# Mutating a minibinder against a SWIM-type domain protein

The target is a SWIM-type domain-containing protein from Acrocarpospora.

Target sequence: MAARSLHELAESQLSATTPQARIRGRELEMAGAVQVLRFTPRMVVAEVDDSTTRVEMGVTDEYLWWYCSCVEGRTGAFCGHCVATALAIGRTPR

Starting binder sequence: QEEERFERIFRLALEGMSEAGFFEEEPDVEAMAAYLRSDDAAERRDFRRHFQILYGRAREEVEAEEAAQ

Predicted structure:
Amino acid sequence: MAARSLHELAESQLSATTPQARIRGRELEMAGAVQVLRFTPRMVVAEVDDSTTRVEMGVTDEYLWWYCSCVEGRTGAFCGHCVATALAIGRTPR
Amino acid sequence: QEEERFERIFRLALEGMSEAGFFEEEPDVEAMAAYLRSDDAAERRDFRRHFQILYGRAREEVEAEEAAQ
């Protein structure tokens, strides 16, 4: 069995994320606001909202961690920018 | 390479977490995983909040080093 990838773990994280962050993230992703700069099974680097916000995520020992440069991300939250990035790397919508 | 840069930032962030008291001696990936899967929501949130701050700081440090070269 292959270890779970970043994409799978980020998608899992969506269910533990606030409705507000999910709504915001979907709006950003649908608007095309996410630019994925690097994406592998273990890590993603993205810029969101006209490159004003940077999102980086990775997988360590089957557990997802994330970084977002925004104010909400500073609290440790899986914020709307993180949600948008997770949606973009999951290819939904295409 | 971006993966090497990413790993460097991550390691610096973990060193900061160790200095903040999250690891007893050295950065420990398995101890990090234990925090992230803790049943205590406050413990998970505290770890993630400190990680956000230290990862951002580590990122700035690496970028400053690259700009100086």
């Amino acid at each position: 069995m292959a270890a779970r990838s970043l994409h799978e773990l980020a998608e899992s994280q969506l269910s533990a994320t606030t409705p507000q962050a999910r709504i915001r993230g979907r709006e950003l992703e649908m608007a095309g606001a996410v630019q994925v700069l690097r994406f592998t099974p273990r890590m993603v680097v993205a810029e969101v909202d006209d490159s004003t916000t940077r999102v980086e995520m990775g997988v360590t020992d089957e557990y997802l961690w994330w970084y977002c440069s925004c104010v909400e991300g500073r609290t440790g939250a899986f914020c709307g920018h993180c949600v948008a990035t997770a949606l973009a790397i999951g290819r939904t919508p295409r | 390479q971006e993966e090497e840069r990413f790993e460097r930032i991550f390691r610096l962030a973990l060193e900061g977490m160790s200095e903040a008291g999250f690891f007893e001696e050295e950065p420990d990936v398995e101890a990090m995983a234990a925090y992230l899967r803790s049943d205590d929501a406050a413990e998970r949130r505290d770890f993630r909040r400190h990680f956000q701050i230290l990862y951002g700081r580590a990122r700035e440090e690496v970028e400053a080093e690259e700009a100086a070269q």

All structures and effects on binding described here come from a structure prediction model, so they are plausible estimates rather than measurements.

## Trial 1: V to F at position 29

Changing V to F at position 29, in the binder's second helix, ranks lower than the starting design, which serves as the baseline. V29 rests against T60 of the target, whereas the mutant cannot be placed on the target with confidence. A phenyl ring needs much more room than valine and may not fit against this part of the surface.

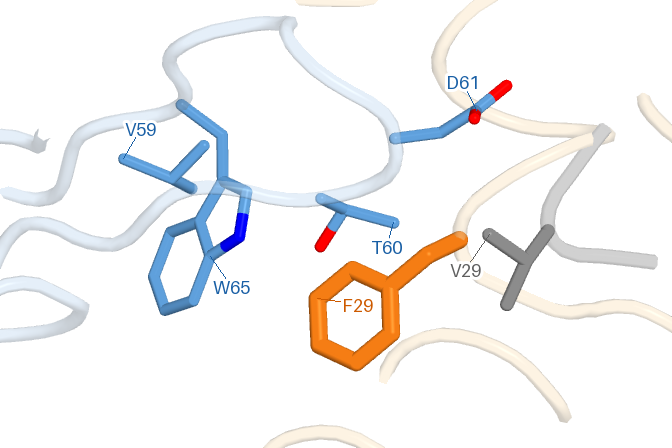
V to F at position 29, overlaid on the baseline pose near target V59, T60, D61 and W65, with the old side chain in gray, the new one in orange and target residues in blue. Throughout, dashed lines are the polar contacts of just the one model drawn; only those that persist from model to model count as bonds in the text.

## Trial 2: F to L at position 51

With F to L at position 51, in the third helix, the design comes out behind in the prediction. The original ring packs against target W65, as do binder F6, F10, M32 and Y55. The leucine variant has no reliable pose. Leucine is still hydrophobic, but its smaller, branched shape probably covers the flat tryptophan less well.

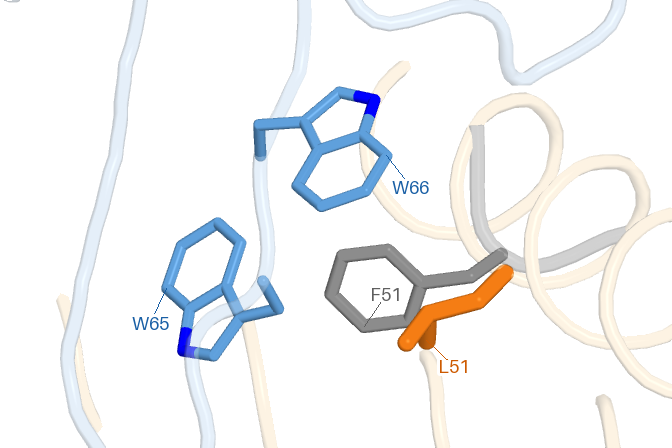
F to L at position 51, shown with target W65 and W66.

## Trial 3: G to I at position 56

The mutation of G to I at position 56, also in the third helix, is predicted to destabilize the complex. G56 only grazes target Y67, and isoleucine leaves the binder's placement uncertain. Glycine lets a helix approach a surface closely, so a bulky side chain here could hold the neighboring Y55 and R59 away from their target partners.

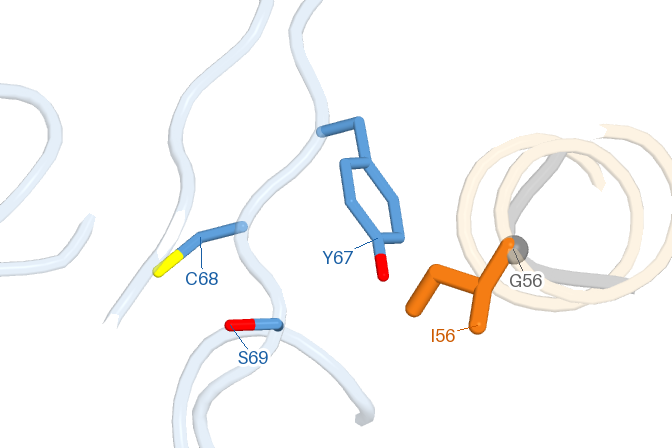
G to I at position 56, overlaid on the baseline pose beside target Y67, C68 and S69.

## Trial 4: R to L at position 5

Replacing R with L at position 5, in the first helix, ranks lower. Binder R5 lies close to target R54, and removing one of two neighboring positive charges would ordinarily relieve repulsion. Yet the mutant yields no dependable pose, and the contacts do not explain the loss.

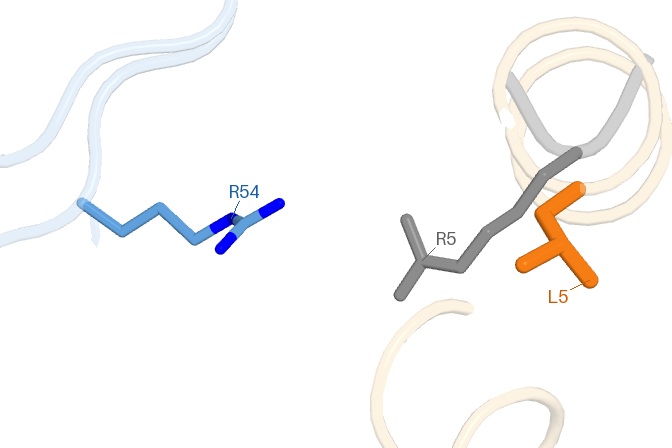
R to L at position 5, shown with target R54.

## Trial 5: F to Y at position 6

The change from F to Y at position 6, in the first helix, ranks about level with the baseline and is not kept. Like phenylalanine, tyrosine packs against target M43 and W65, and it also reaches target E56.

The binder shifts in the process. Its F10 and M32 pick up target Y63, and its R11 forms a salt bridge with target D61. Meanwhile, binder M32 and F51 leave W65, and binder R37 leaves Y63. The added hydroxyl appears to be tolerated, with gains and losses roughly cancelling.

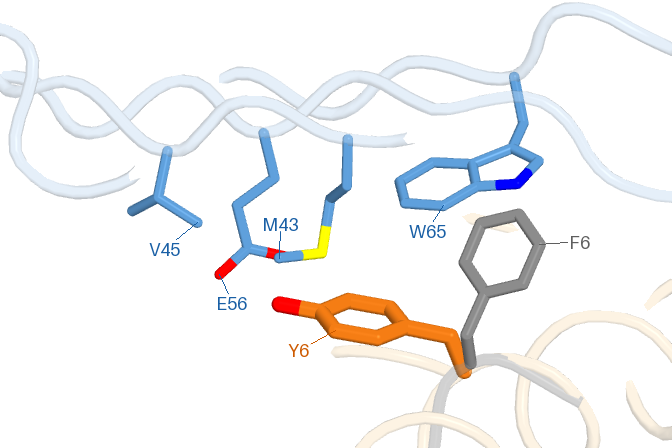
F to Y at position 6, with the baseline binder overlaid on the new pose, near target M43, V45, E56 and W65.

## Trial 6: E to V at position 3

When E becomes V at position 3, near the start of the first helix, the modelled interface deteriorates. E3 makes only a glancing contact with target T40, and the mutant's pose is too uncertain to interpret. The lost negative charge may matter near target R38. Valine is also a poorer helix former than glutamate, which could loosen this end of the binder.

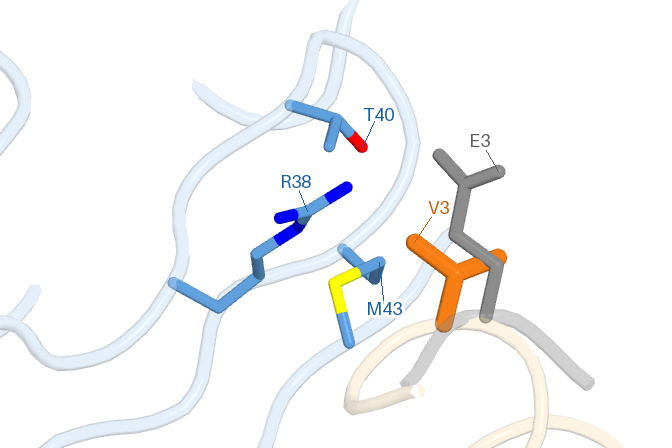
E to V at position 3, shown with target R38, T40 and M43.

## Trial 7: R to Y at position 59

The mutation of R to Y at position 59, in the third helix, comes out far behind in the prediction. R59 forms a salt bridge with target E56 and packs against that residue, R54 and Y67. With tyrosine, no convincing pose emerges. A neutral ring cannot replace the charge pairing, which presumably outweighs any repulsion between the original arginine and target R54.

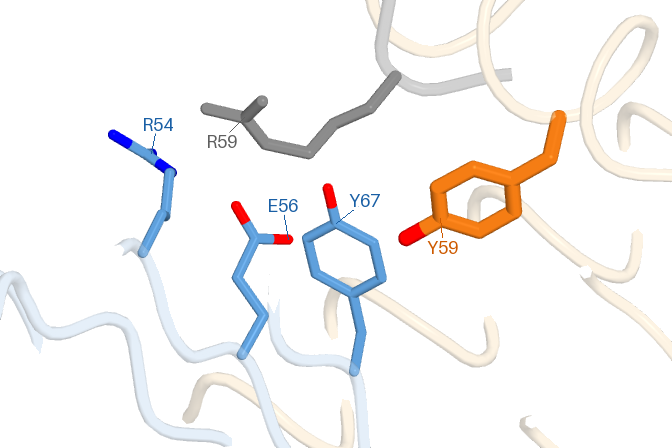
R to Y at position 59, overlaid on the baseline pose beside target R54, E56 and Y67.

## Trial 8: M to K at position 32

Substituting K for M at position 32, in the second helix, ranks lower. Methionine lies against target W65, while the lysine variant has no trustworthy placement. The two side chains are similar in length, but lysine ends in a charge that is costly to remove from water. It is probably a poor match for the hydrophobic cluster around W65.

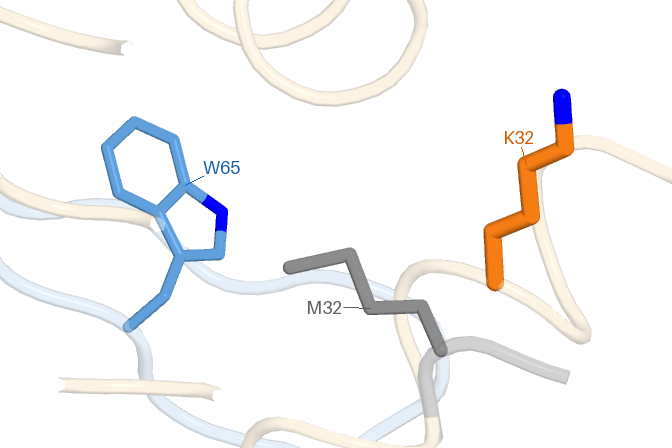
M to K at position 32, overlaid on the baseline pose beside target W65.

## Trial 9: E to R at position 30

With E to R at position 30, in the second helix, the modelled interface improves greatly, and this design becomes the baseline. Neither residue makes a persistent contact with the target, so direct contacts do not account for the gain.

One possibility is electrostatics acting at a distance. This stretch of helix passes target D61, and reversing the binder's charge could turn repulsion into attraction. The mutation might instead help the binder's own fold.

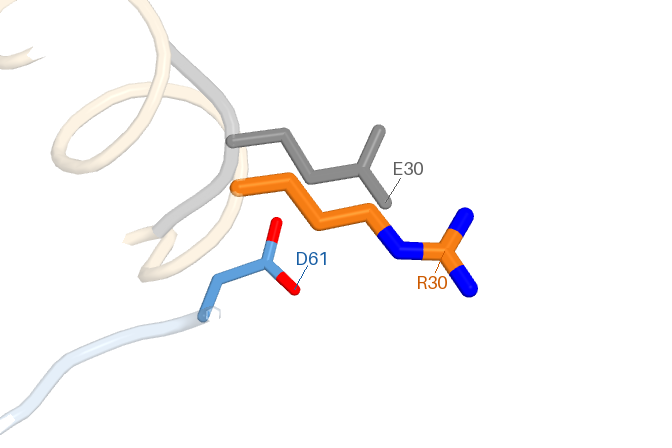
E to R at position 30, shown with target D61.

## Trial 10: V to F at position 29

On the baseline carrying R30, V to F at position 29 ranks far lower. Valine still packs against target T60, and phenylalanine again leaves the pose unresolved. The neighboring arginine evidently does not make the larger side chain any more acceptable.

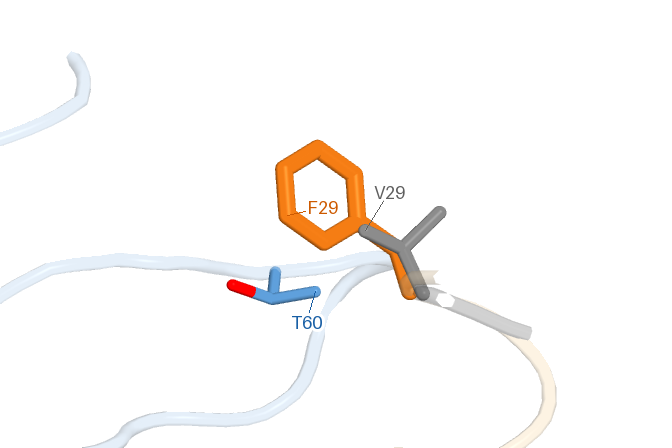
V to F at position 29, shown with target T60.

## Trial 11: V to Y at position 29

Changing V to Y at position 29 is predicted to destabilize the complex substantially. Valine's contact with target T60 gives way to a model with no reliable binding arrangement. Tyrosine offers a hydroxyl that could hydrogen bond to threonine, yet it shares phenylalanine's fate. Their common bulk is the likely problem.

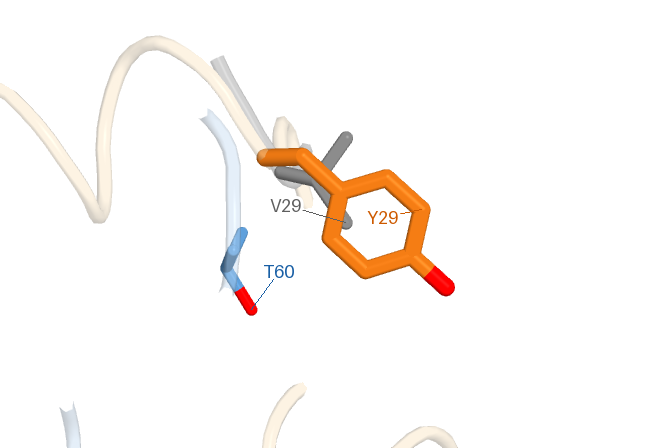
V to Y at position 29, shown with target T60.

## Trial 12: F to L at position 6

The mutation of F to L at position 6 comes out far behind in the prediction. In the current baseline, F6 packs against target M43, M57 and W65. Leucine keeps M43 and W65 but trades M57 for V45. Elsewhere, binder F10 takes up a contact with target T60 as M32 loses it, and binder E2 comes close to the similarly charged target E56.

Since tyrosine is tolerated here in the starting design, the result suggests that this patch prefers a broad aromatic ring to a smaller aliphatic group.

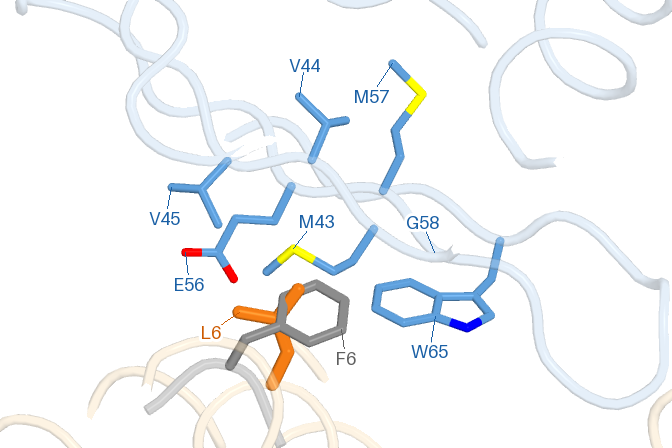
F to L at position 6, shown with target M43, V44, V45, E56, M57, G58 and W65.

## Trial 13: R to M at position 5

When R becomes M at position 5, the modelled interface deteriorates sharply. The close approach of like charges at target R54 disappears, but methionine finds no lasting target contact. Binder F6 also loses target M57, and binder R59 loses target Y67.

Both leucine and methionine thus fall short of arginine. Perhaps R5 helps position the first helix through interactions within the binder, although its own target contact does not reveal why it matters.

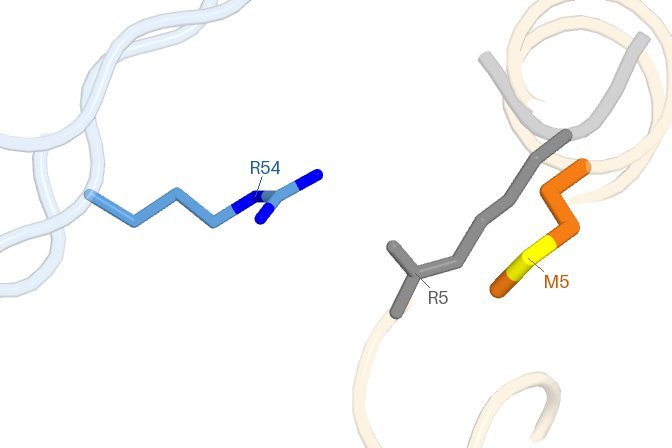
R to M at position 5, shown with target R54.

## Trial 14: I to E at position 53

Replacing I with E at position 53, in the third helix, is predicted to stabilize the complex. The mutation joins R30 in a new baseline. Isoleucine only brushes target R74, and glutamate has no consistent target contact, so the explanation remains tentative. A negative charge may suit the surroundings of R74 without forming a fixed salt bridge. Glutamate could also support the helix by pairing with binder R49, one turn away.

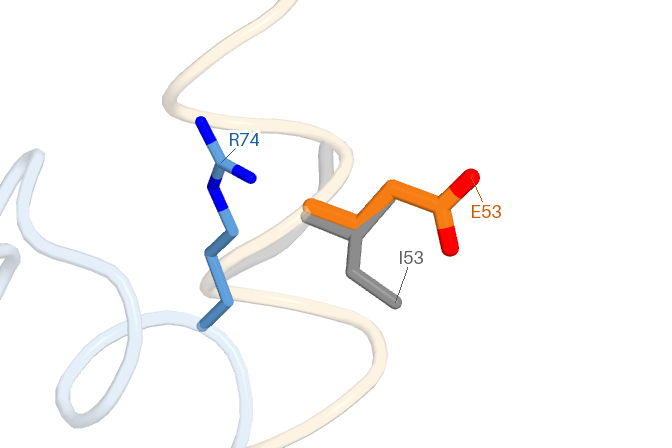
I to E at position 53, shown with target R74.

## Trial 15: V to F at position 29

With both R30 and E53 present, V to F at position 29 ranks far lower. As before, valine sits against target T60 and the aromatic variant cannot be positioned with any certainty. The same direction of change on each baseline suggests a local limit on side-chain size.

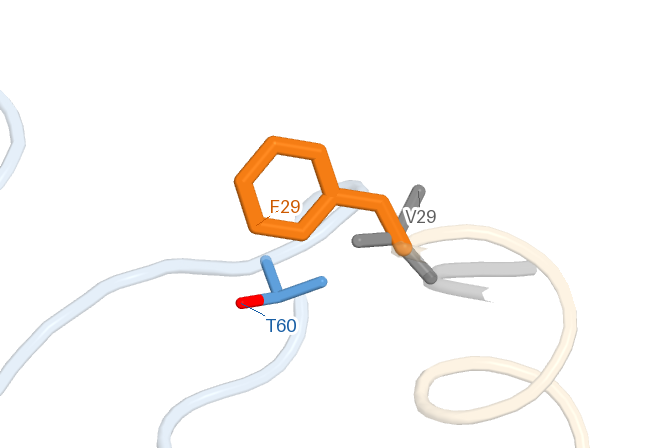
V to F at position 29, shown with target T60.

## Trial 16: F to L at position 6

On this baseline, F to L at position 6 is predicted to destabilize the complex markedly. Leucine retains target M43 but exchanges M57 and W65 for V45 and E56. Binder Q52 rearranges too, moving a hydrogen bond from the backbone of target G73 to that of W66 and gaining packing against W66 and G76.

Those new contacts do not compensate. In both leucine trials the side chain loses M57 and picks up V45, consistent with its being unable to fill the space as the ring does.

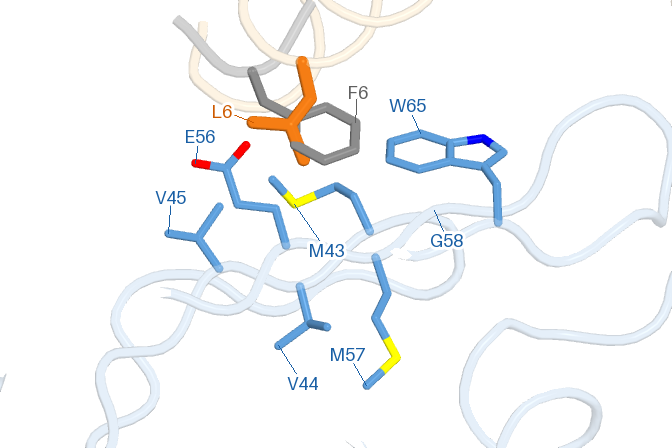
F to L at position 6, shown with target M43, V44, V45, E56, M57, G58 and W65.

## Trial 17: A to M at position 33

The change from A to M at position 33, in the second helix, comes out far behind in the prediction. Alanine sits against target D61, whereas methionine packs against target Y63. Binder Q52 gains a hydrogen bond to the backbone of target W66, but the first helix loses its salt bridges from E2 to target R54 and from E3 to target R38, along with E3's packing on R38. The longer side chain may nudge the binder enough to disturb these distant pairings.

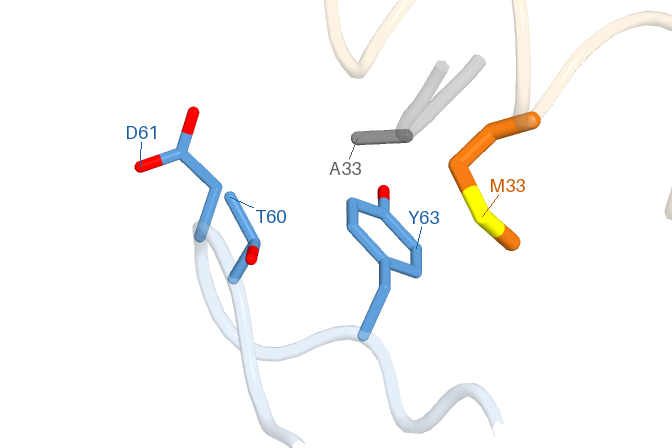
A to M at position 33, shown with target T60, D61 and Y63.

## The resulting design

The best design carries E to R at position 30 and I to E at position 53. It ranks far higher than the starting design, and its interface is predicted with confidence.

Final binder sequence: QEEERFERIFRLALEGMSEAGFFEEEPDVRAMAAYLRSDDAAERRDFRRHFQELYGRAREEVEAEEAAQ

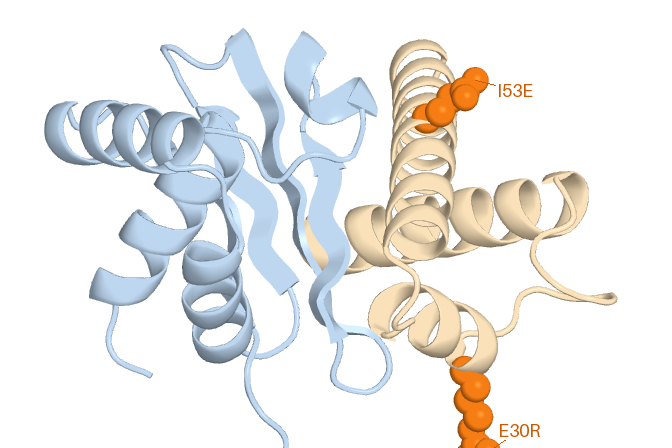
The whole final complex, with the target in pale blue, the binder in pale orange and the side chains that differ from the start as orange spheres.

## What this target wants from a binder

The predictions favor a hydrophobic cluster around target W65, supplied by binder F6, F10, M32, F51 and Y55. Position 6 does best with an aromatic ring that also covers target M43, position 51 prefers phenylalanine to leucine, and position 32 prefers methionine to lysine. Where the binder passes close to target T60, D61 and Y67, small residues are favored: V29, A33 and G56.

Around this cluster, the modelled interface relies on polar contacts. Binder R59 pairs with target E56, while binder E2 and E3 pair with target R54 and R38. Binder Y55 hydrogen bonds to target E56, binder R48 and Q52 hydrogen bond to the target's backbone, and binder L36 and R37 cover target Y63. Of these, only positions 3 and 59 are tested by mutation, and both prefer their original charged residue.

The predicted gains come from R30 and E53, neither of which holds a steady target contact, so charges outside the contact surface deserve attention. The predictions argue against adding bulk at positions 29, 33 and 56, shrinking the rings at 6 and 51, placing a charge at 32, or giving R5 a hydrophobic replacement merely because it lies near another arginine.